The target was a bacterial protein containing a transcriptional coactivator p15 (PC4) C-terminal domain, with the sequence: MSYIKPKMVTSPKSSLSKIVKVHRDEGAGEWSLAELEWDNYIRLGVRWNGDSNNPIGNPQSRGISTWFILPDEIAEAVKEKLKL

The starting design was a 65-residue minibinder: GEEEKIEKKYIKEILKQILESFKKDNYSGDIKAIYDLAYKVFKFLGASKKMLKKIKKSFEKQLKQ

Here is the predicted structure of the unmutated complex.
């Protein structure tokens, strides 16, 4: 089954300098959650991993896999759920 | 309670962020996929079935524009 592993989603280089930790990756057809160095801050990002029909997943920027950055208060709620 | 605060504030914030991200990051593809992703995040956060139904209706309304 094809999908993009979250640790390989390293674009765009102008915003994403490091994937700090992948908190969730349940494979093809599922969504992922990761801690990112994004625009010089630690942010939480999410994405749909993709599957055989759409192996790039979403979001994409110019056809390249990337992350949707959670608004700060939603990110805090996610951290509380994960006890971080 | 806390679920009402999650619904009211978080829906507004995530809708704003989706629109801003499309422009700022030059998102390609179907915007519905990002709304679907946001729905999964609210479900992960423990939103009630009633709240998830309202969230989905709000997203569907935005998609019709």
């Amino acid at each position: 089954m094809s999908y993009i592993k979250p640790k390989m989603v390293t674009s765009p280089k102008s915003s994403l300098s490091k994937i700090v930790k992948v908190h969730r990756d349940e494979g093809a057809g599922e969504w992922s959650l990761a801690e990112l160095e994004w625009d010089n801050y630690i942010r939480l990002g999410v994405r749909w991993n993709g599957d055989s029909n759409n192996p790039i997943g979403n979001p994409q920027s110019r056809g390249i896999s990337t992350w949707f950055i959670l608004p700060d208060e939603i990110a805090e709620a996610v951290k509380e759920k994960l006890k971080l | 309670g806390e679920e009402e605060k999650i619904e009211k504030k978080y829906i507004k914030e995530i809708l704003k962020q989706i629109l801003e991200s499309f422009k700022k990051d030059n998102y390609s593809g179907d915007i519905k996929a990002i709304y679907d992703l946001a729905y999964k995040v609210f479900k992960f956060l423990g939103a009630s079935k009633k709240m998830l139904k309202k969230i989905k209706k709000s997203f569907e309304k935005q998609l019709k524009q």

The site on the target combined a helical face (Glu73 to Leu82), strand residues including Trp31, Val46 and Trp48, and a long loop running from Asn58 through Arg62 to Phe68 and Pro71. The binder met it with its first two helices and the loop between them. All structures and changes in binding described here were predicted by computation, and none was observed experimentally. Each variant carried two substitutions in the binder, made on the best design so far.

## Q17Y and Y27I

All told, the Q17Y/Y27I variant was predicted to bind far more weakly than the starting design. Binder Tyr17 kept the glutamine's packing on target Phe68 and Pro71 and added a hydrogen bond to the target's Ile69 backbone. In the binder loop, Ile27 still touched target Pro59 and Phe68 but lacked the tyrosine's hydrogen bond to the Trp67 backbone. Nearby bonds to target Ser61 and Gly63 also disappeared, suggesting a loosened loop.

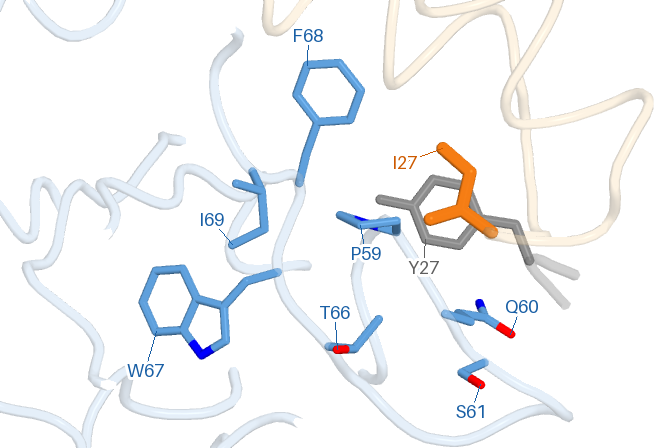
Y27I is shown with the old side chain in gray, the new one in orange, and target residues including Pro59, Trp67 and Phe68 in blue. Only one of the repeated predictions is pictured each time, with dashes for its possible hydrogen bonds; only those that persist from model to model count as bonds in the text.

## Q17D and L37M

Set against the starting design, the Q17D/L37M variant was far inferior in predicted binding. Binder Gln17 had rested on target Phe68 and Pro71, and binder Leu37 on target Trp31, Val46 and Arg47. The variant could not be placed reliably, so a charge beside nonpolar rings and a poorly fitting methionine remained only possible causes.

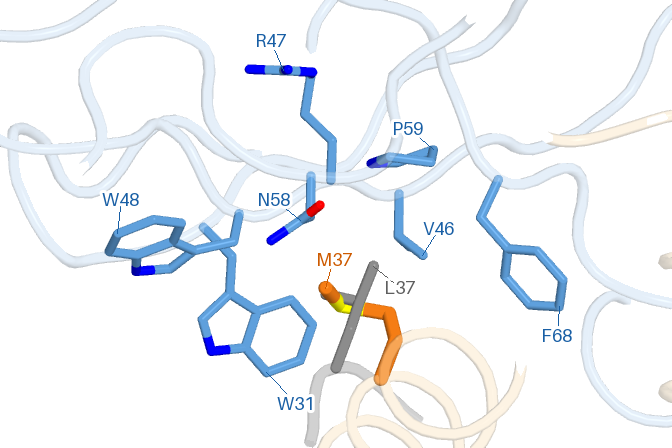
L37M is shown with target Trp31, Val46, Arg47 and Trp48.

## Q17M and S28N

With Q17M and S28N in place, computed binding was much weaker than for the starting design. Binder Met17 lay against target Glu73 instead of Phe68 and Pro71. Binder Asn28 made no lasting contact, whereas the serine had hydrogen-bonded to the backbone of target Gln60 and Gly63. Either change could have contributed.

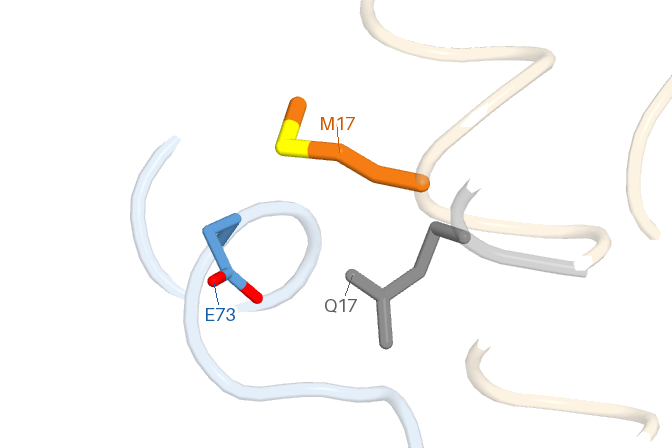
Q17M is shown near target Glu73, with the old binder laid onto the new pose.

## N26I and I34N

For the N26I/I34N variant, binding was expected to be far weaker than the starting design's. Asn26 in the binder loop had only grazed the target, while Ile34 in the second helix had packed against target Asn58, Pro59 and Phe68. No dependable pose emerged, but losing that nonpolar side chain seemed the likelier cause.

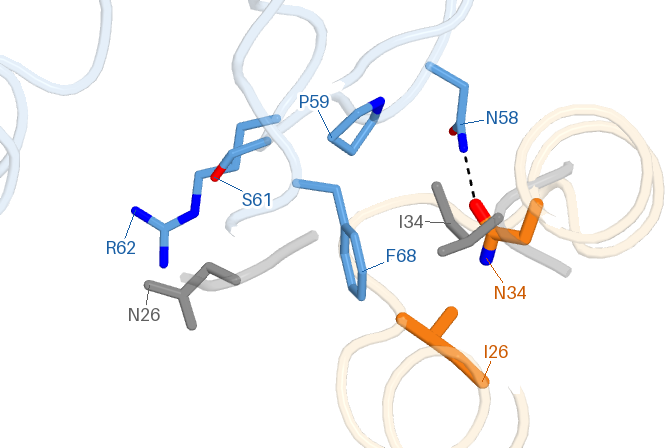
I34N and N26I are shown with target Asn58, Pro59, Ser61, Arg62 and Phe68.

## D25S and F44Y

With D25S and F44Y, predicted binding went down. Binder Ser25 lost the aspartate's backbone hydrogen bond to target Ser61. Binder Tyr44 stayed on target Trp31 and Lys81, exchanged Leu82 for Leu33 and gained a backbone hydrogen bond to Lys81. Binder Lys9 also lost its salt bridge to target Glu73, and the losses apparently outweighed the gains.

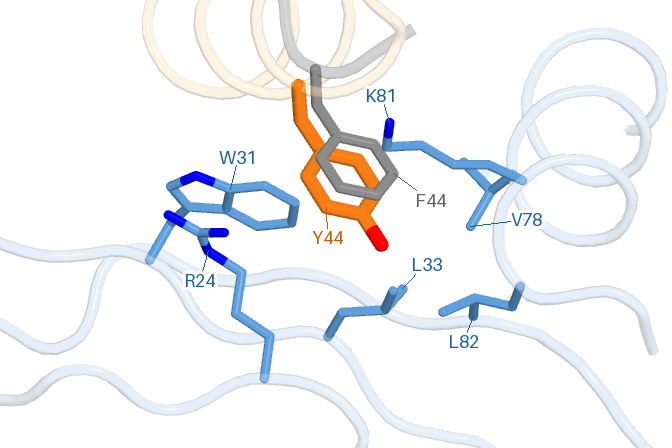
F44Y is shown with target Trp31, Leu33, Lys81 and Leu82.

## F22Y and A33Q

Overall, the F22Y/A33Q variant was predicted to bind more strongly than the starting design, and both substitutions were carried forward. Binder position 22 made no steady contact with either side chain. In the second helix, Ala33 had simply touched target Asn58, whereas the longer, polar Gln33 hydrogen-bonded to it and reached target Trp48. The binder loop also gained hydrogen bonds, from Ser28 to target Gln60 and from the Asp30 backbone to target Asn58. These contacts pointed to A33Q, although it was not tested alone.

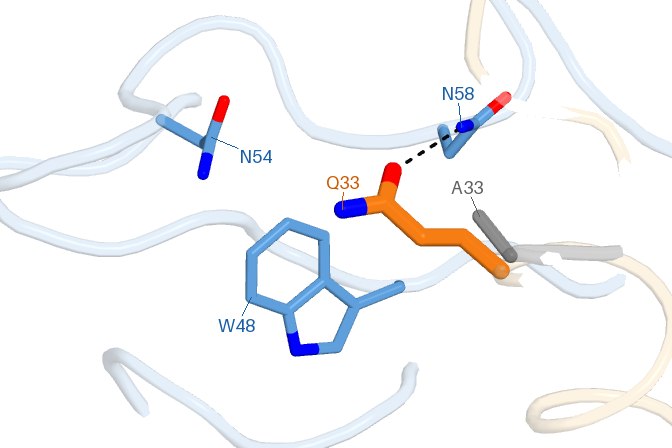
A33Q is shown with target Trp48, Asn54 and Asn58.

## S28F and D30L

Compared with the best design so far, the S28F/D30L variant was far inferior in modelled binding. Binder Ser28 had hydrogen-bonded to target Gln60, Arg62 and Gly63, and binder Asp30 through its backbone to target Asn58. Bulky nonpolar side chains probably suited this polar meeting of loops poorly, though the new pose was too uncertain to show how.

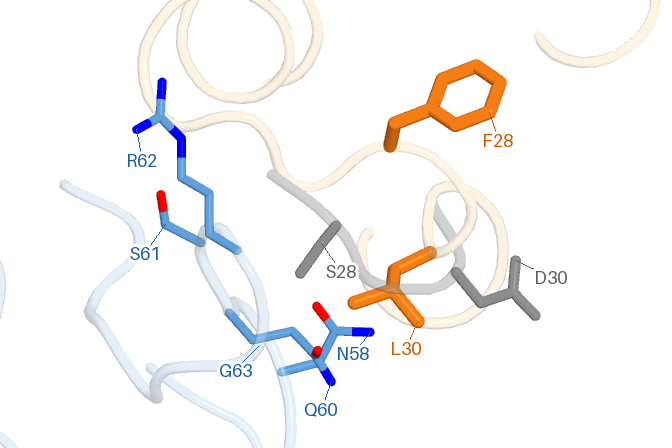
S28F and D30L are laid onto the earlier design's pose, beside target Asn58 and Gln60 to Gly63.

## S21T and A38I

With S21T and A38I in place, predicted binding was much weaker than for the best design so far. Binder Ser21 had packed against target Phe68, which Thr21 only brushed. From the binder's second helix, Ile38 now reached the same ring, where alanine had made no stable contact. Added bulk may have disturbed the fit around that ring.

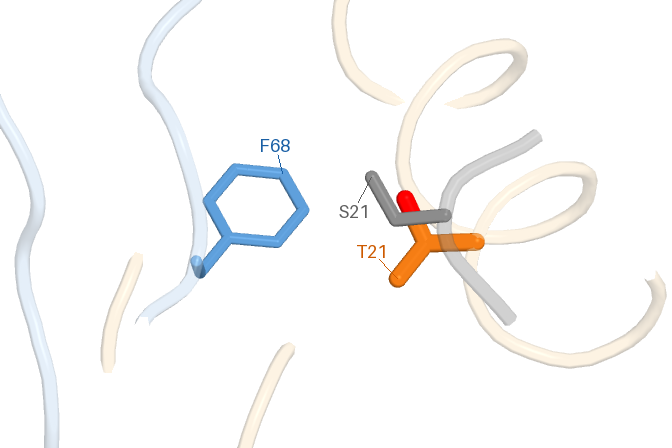
S21T is shown with target Phe68.

## E13K and A38I

For the E13K/A38I variant, binding was expected to be weaker than that of the best design so far. Binder Lys13 kept the glutamate's contact with target Pro71 and formed a salt bridge to target Glu73, but binder Lys9 lost its packing there. Similarly, binder Ile38 reached target Phe68 while binder Ser21 lost it. Each new contact seemed to displace an existing one.

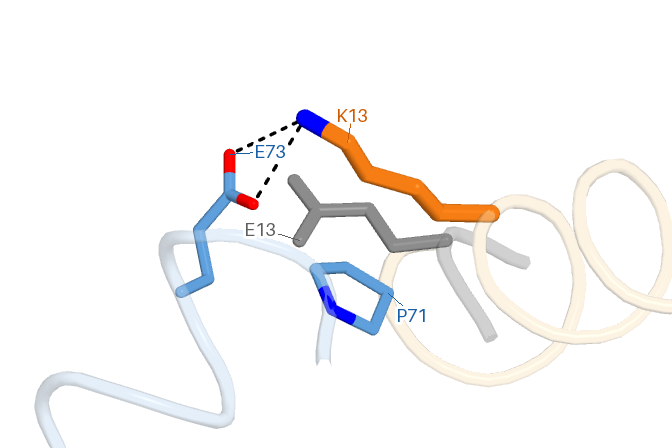
E13K is shown with target Pro71 and Glu73.

## S28D and I55V

With S28D and I55V, computed binding fell sharply. Binder Asp28 remained against target Gln60 to Gly63 but lost part of the serine's hydrogen bonding to Gln60. Position 55, in the binder's third helix, engaged the target neither before nor after. A plausible cause was the exchange of a hydroxyl, which can donate a hydrogen bond, for a carboxylate, which cannot and is costly to bury.

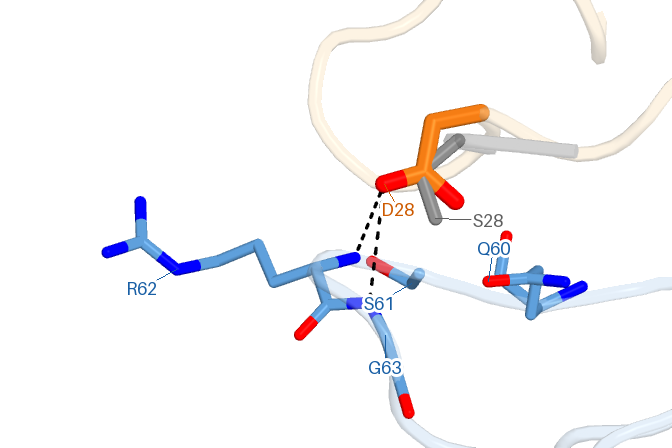
S28D is shown with target Gln60, Ser61, Arg62 and Gly63.

## K9T and Y27L

All told, the K9T/Y27L variant was predicted to bind far more weakly than the best design so far. The short, neutral Thr9 gave up the lysine's salt bridge to target Glu73. Binder Leu27 kept target Pro59 but touched Ser61 in place of Phe68, and its neighbor Ser28 lost bonds to target Gln60 and Arg62. The cost could not be divided between the substitutions.

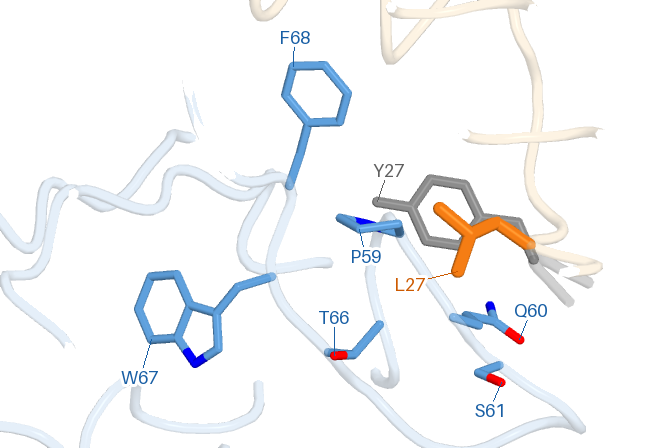
Y27L is shown with target Pro59, Ser61 and Phe68.

## N26E and K40E

Set against the best design so far, the N26E/K40E variant was superior in predicted binding, and both substitutions were kept. Binder Asn26 had only skimmed the target loop, whereas Glu26 formed a salt bridge with target Arg62. Binder Glu40 retained the lysine's packing on target Trp31 and added Trp48. That tryptophan also gained contact with binder Leu37, and binder Gln33 now met it through a backbone hydrogen bond instead of packing. Charge pairing and closer seating of the second helix may both have helped.

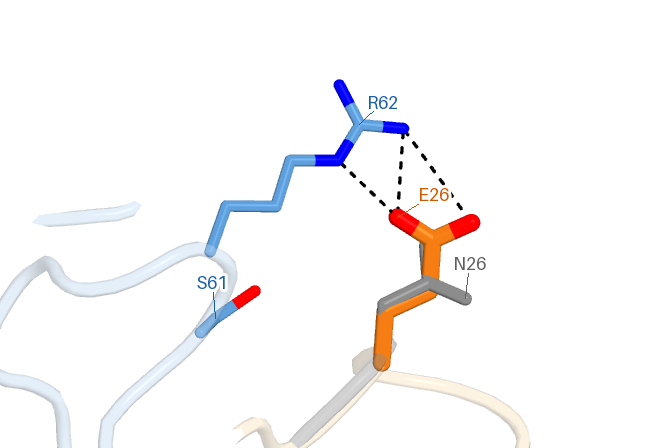
N26E is shown with target Ser61 and Arg62.

## D30L and F42T

With D30L and F42T in place, modelled binding was far weaker than for the best design so far. Binder Asp30 had bonded through its backbone to target Asn58, and binder Phe42 had touched target Ile74. No reliable pose was obtained. Leucine may have altered the loop's shape, and threonine may have been too small to replace the ring.

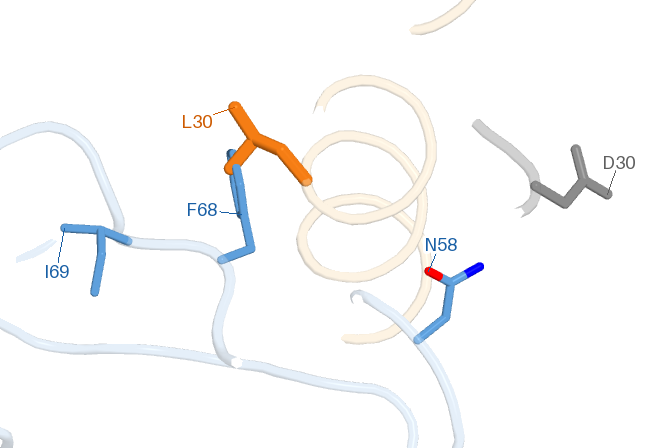
D30L is laid onto the earlier design's pose, with target Asn58, Phe68 and Ile69.

## E13K and D25N

The E13K/D25N variant was expected to bind less well than the best design so far. Binder Asn25 preserved the backbone hydrogen bond to target Ser61. Binder Lys13 left target Pro71 for a salt bridge with Glu73, while binder Lys9 lost its own bridge. As before, the lysines appeared to compete for the same carboxylate.

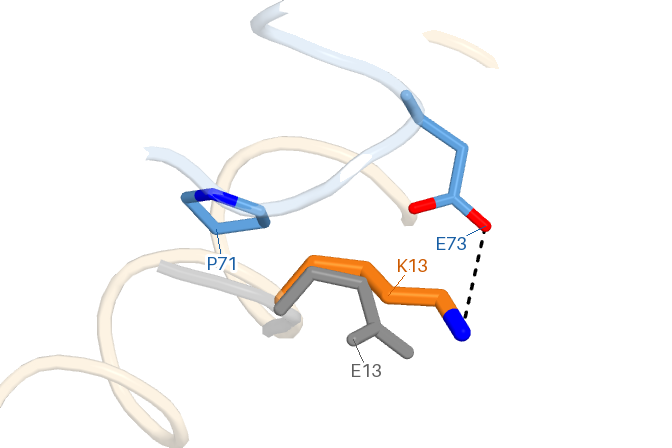
E13K is shown beside target Pro71 and Glu73.

## K8L and I55V

With K8L and I55V, predicted binding stayed about the same, and neither substitution was kept. Neither binder position made a steady target contact before or after. The apparent tolerance of Val55 suggested that Asp28 had caused the loss in the S28D/I55V variant.

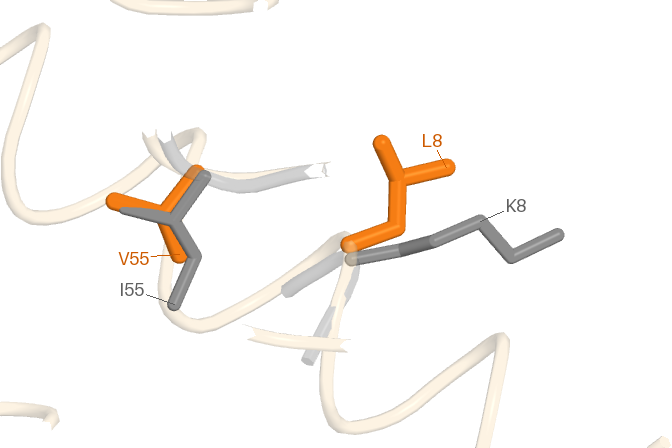
K8L and I55V are shown with no target residue close enough to be drawn.

## I34P and F42R

Overall, the I34P/F42R variant was predicted to bind much more weakly than the best design so far. Binder Ile34 had lain against target Asn58, Pro59 and Phe68, and binder Phe42 against target Ile74. The new arrangement was uncertain, but proline can distort a helix, and arginine would have brought charge to a nonpolar contact.

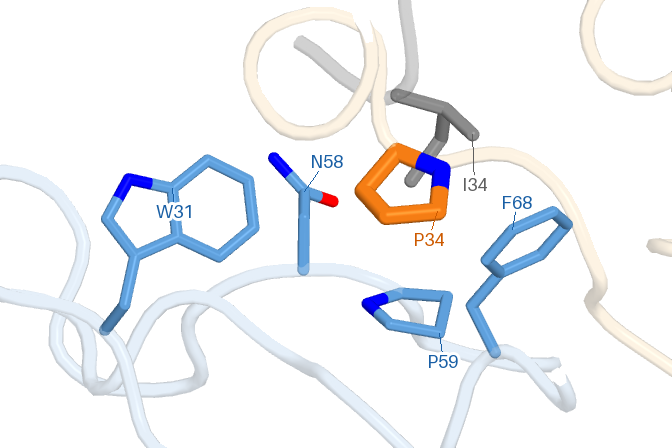
I34P is shown with target Trp31, Asn58, Pro59 and Phe68.

## K12R and S21T

Compared with the best design so far, the K12R/S21T variant was inferior in computed binding. Binder position 12 had no lasting target contact with either residue. Binder Thr21 again made only glancing contact with target Phe68, and the binder loop lost hydrogen bonds to target Gln60 and Asn58. This second loss with threonine suggested that its extra methyl group fitted poorly.

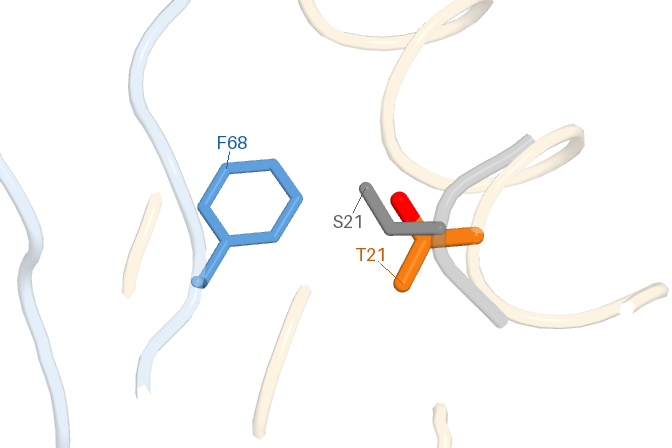
S21T is shown beside target Phe68.

## Q33I and L45Y

With Q33I and L45Y in place, predicted binding was far weaker than for the best design so far. Binder Gln33 had hydrogen-bonded to target Asn58 and Trp48, and binder Leu45 had rested on target Ala77 and Val78. Isoleucine lacks the side-chain amide, and tyrosine may have crowded the target helix, but there was no trustworthy pose to support either explanation.

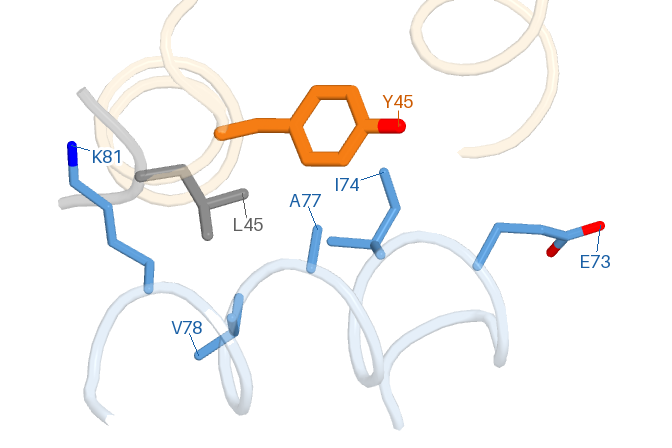
L45Y is shown with target Ile74, Ala77, Val78 and Lys81.

## E26K and E40K

With E26K and E40K, predicted binding went down. Binder Lys26 made a backbone hydrogen bond to target Ser61 but lost the salt bridge to Arg62, whose charge it now shared. Restoring binder Lys40 kept the contact with target Trp31, but binder residues 37 and 40 no longer touched target Trp48. This supported the glutamates as a pair without separating their contributions.

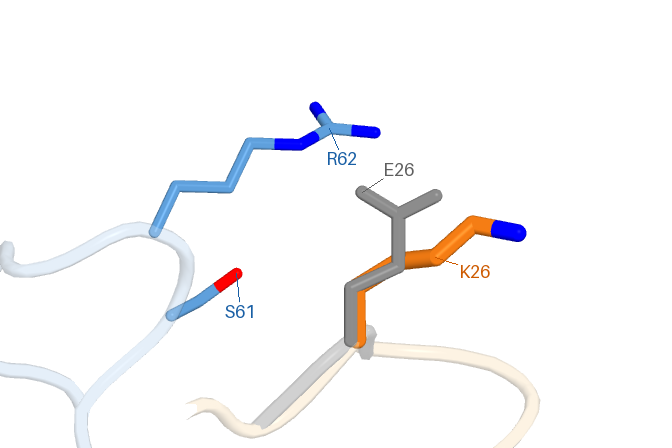
E26K is shown with target Ser61 and Arg62.

## The resulting design

The best design overall came from the N26E/K40E variant and also carried F22Y and A33Q: GEEEKIEKKYIKEILKQILESYKKDEYSGDIKQIYDLAYEVFKFLGASKKMLKKIKKSFEKQLKQ

It was predicted to bind far more strongly than the starting design, and its interface was modelled with confidence.

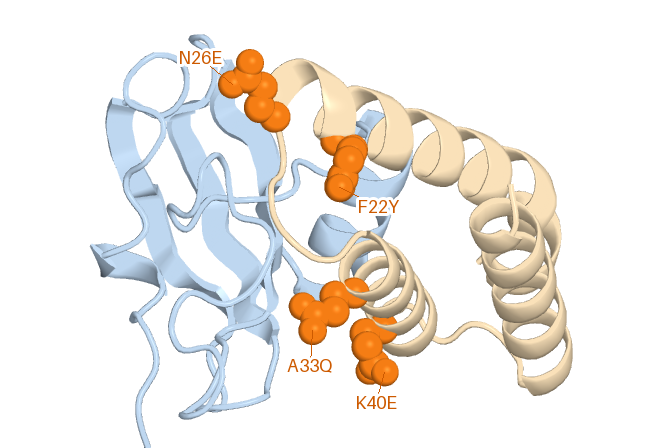
The whole final complex is shown with the target in pale blue, the binder in pale orange, and side chains that differ from the start as orange spheres.

## What the target wanted

The predictions favored a largely nonpolar face across the binder's first two helices. Binder Ile14, Gln17, Ile18, Ile34 and the small Ser21 surrounded target Phe68. Binder Leu37, Val41, Phe42, Phe44 and Leu45 covered the target's strands and helix, from Trp31 and Val46 to Ile74 and Leu82.

Along the target loop, they favored specific polar groups on the binder: a tyrosine at 27 for the target's Trp67 backbone, a small hydroxyl at 28 for target Gln60 to Gly63, and Asp30 and Gln33 beside target Asn58. Among charged residues, they favored Glu26 facing target Arg62, together with Glu40 against target Trp31 and Trp48, and Lys9 facing target Glu73.

The predictions argued against a competing lysine at binder position 13, added bulk at 21 or 38, aliphatic replacements at 27 or 30, larger residues at 28, and polar or helix-breaking residues at 34 and 42. Every variant that replaced Gln17 also fared much worse. Because the substitutions came in pairs, these preferences remained inferences, best supported where different variants at the same position agreed.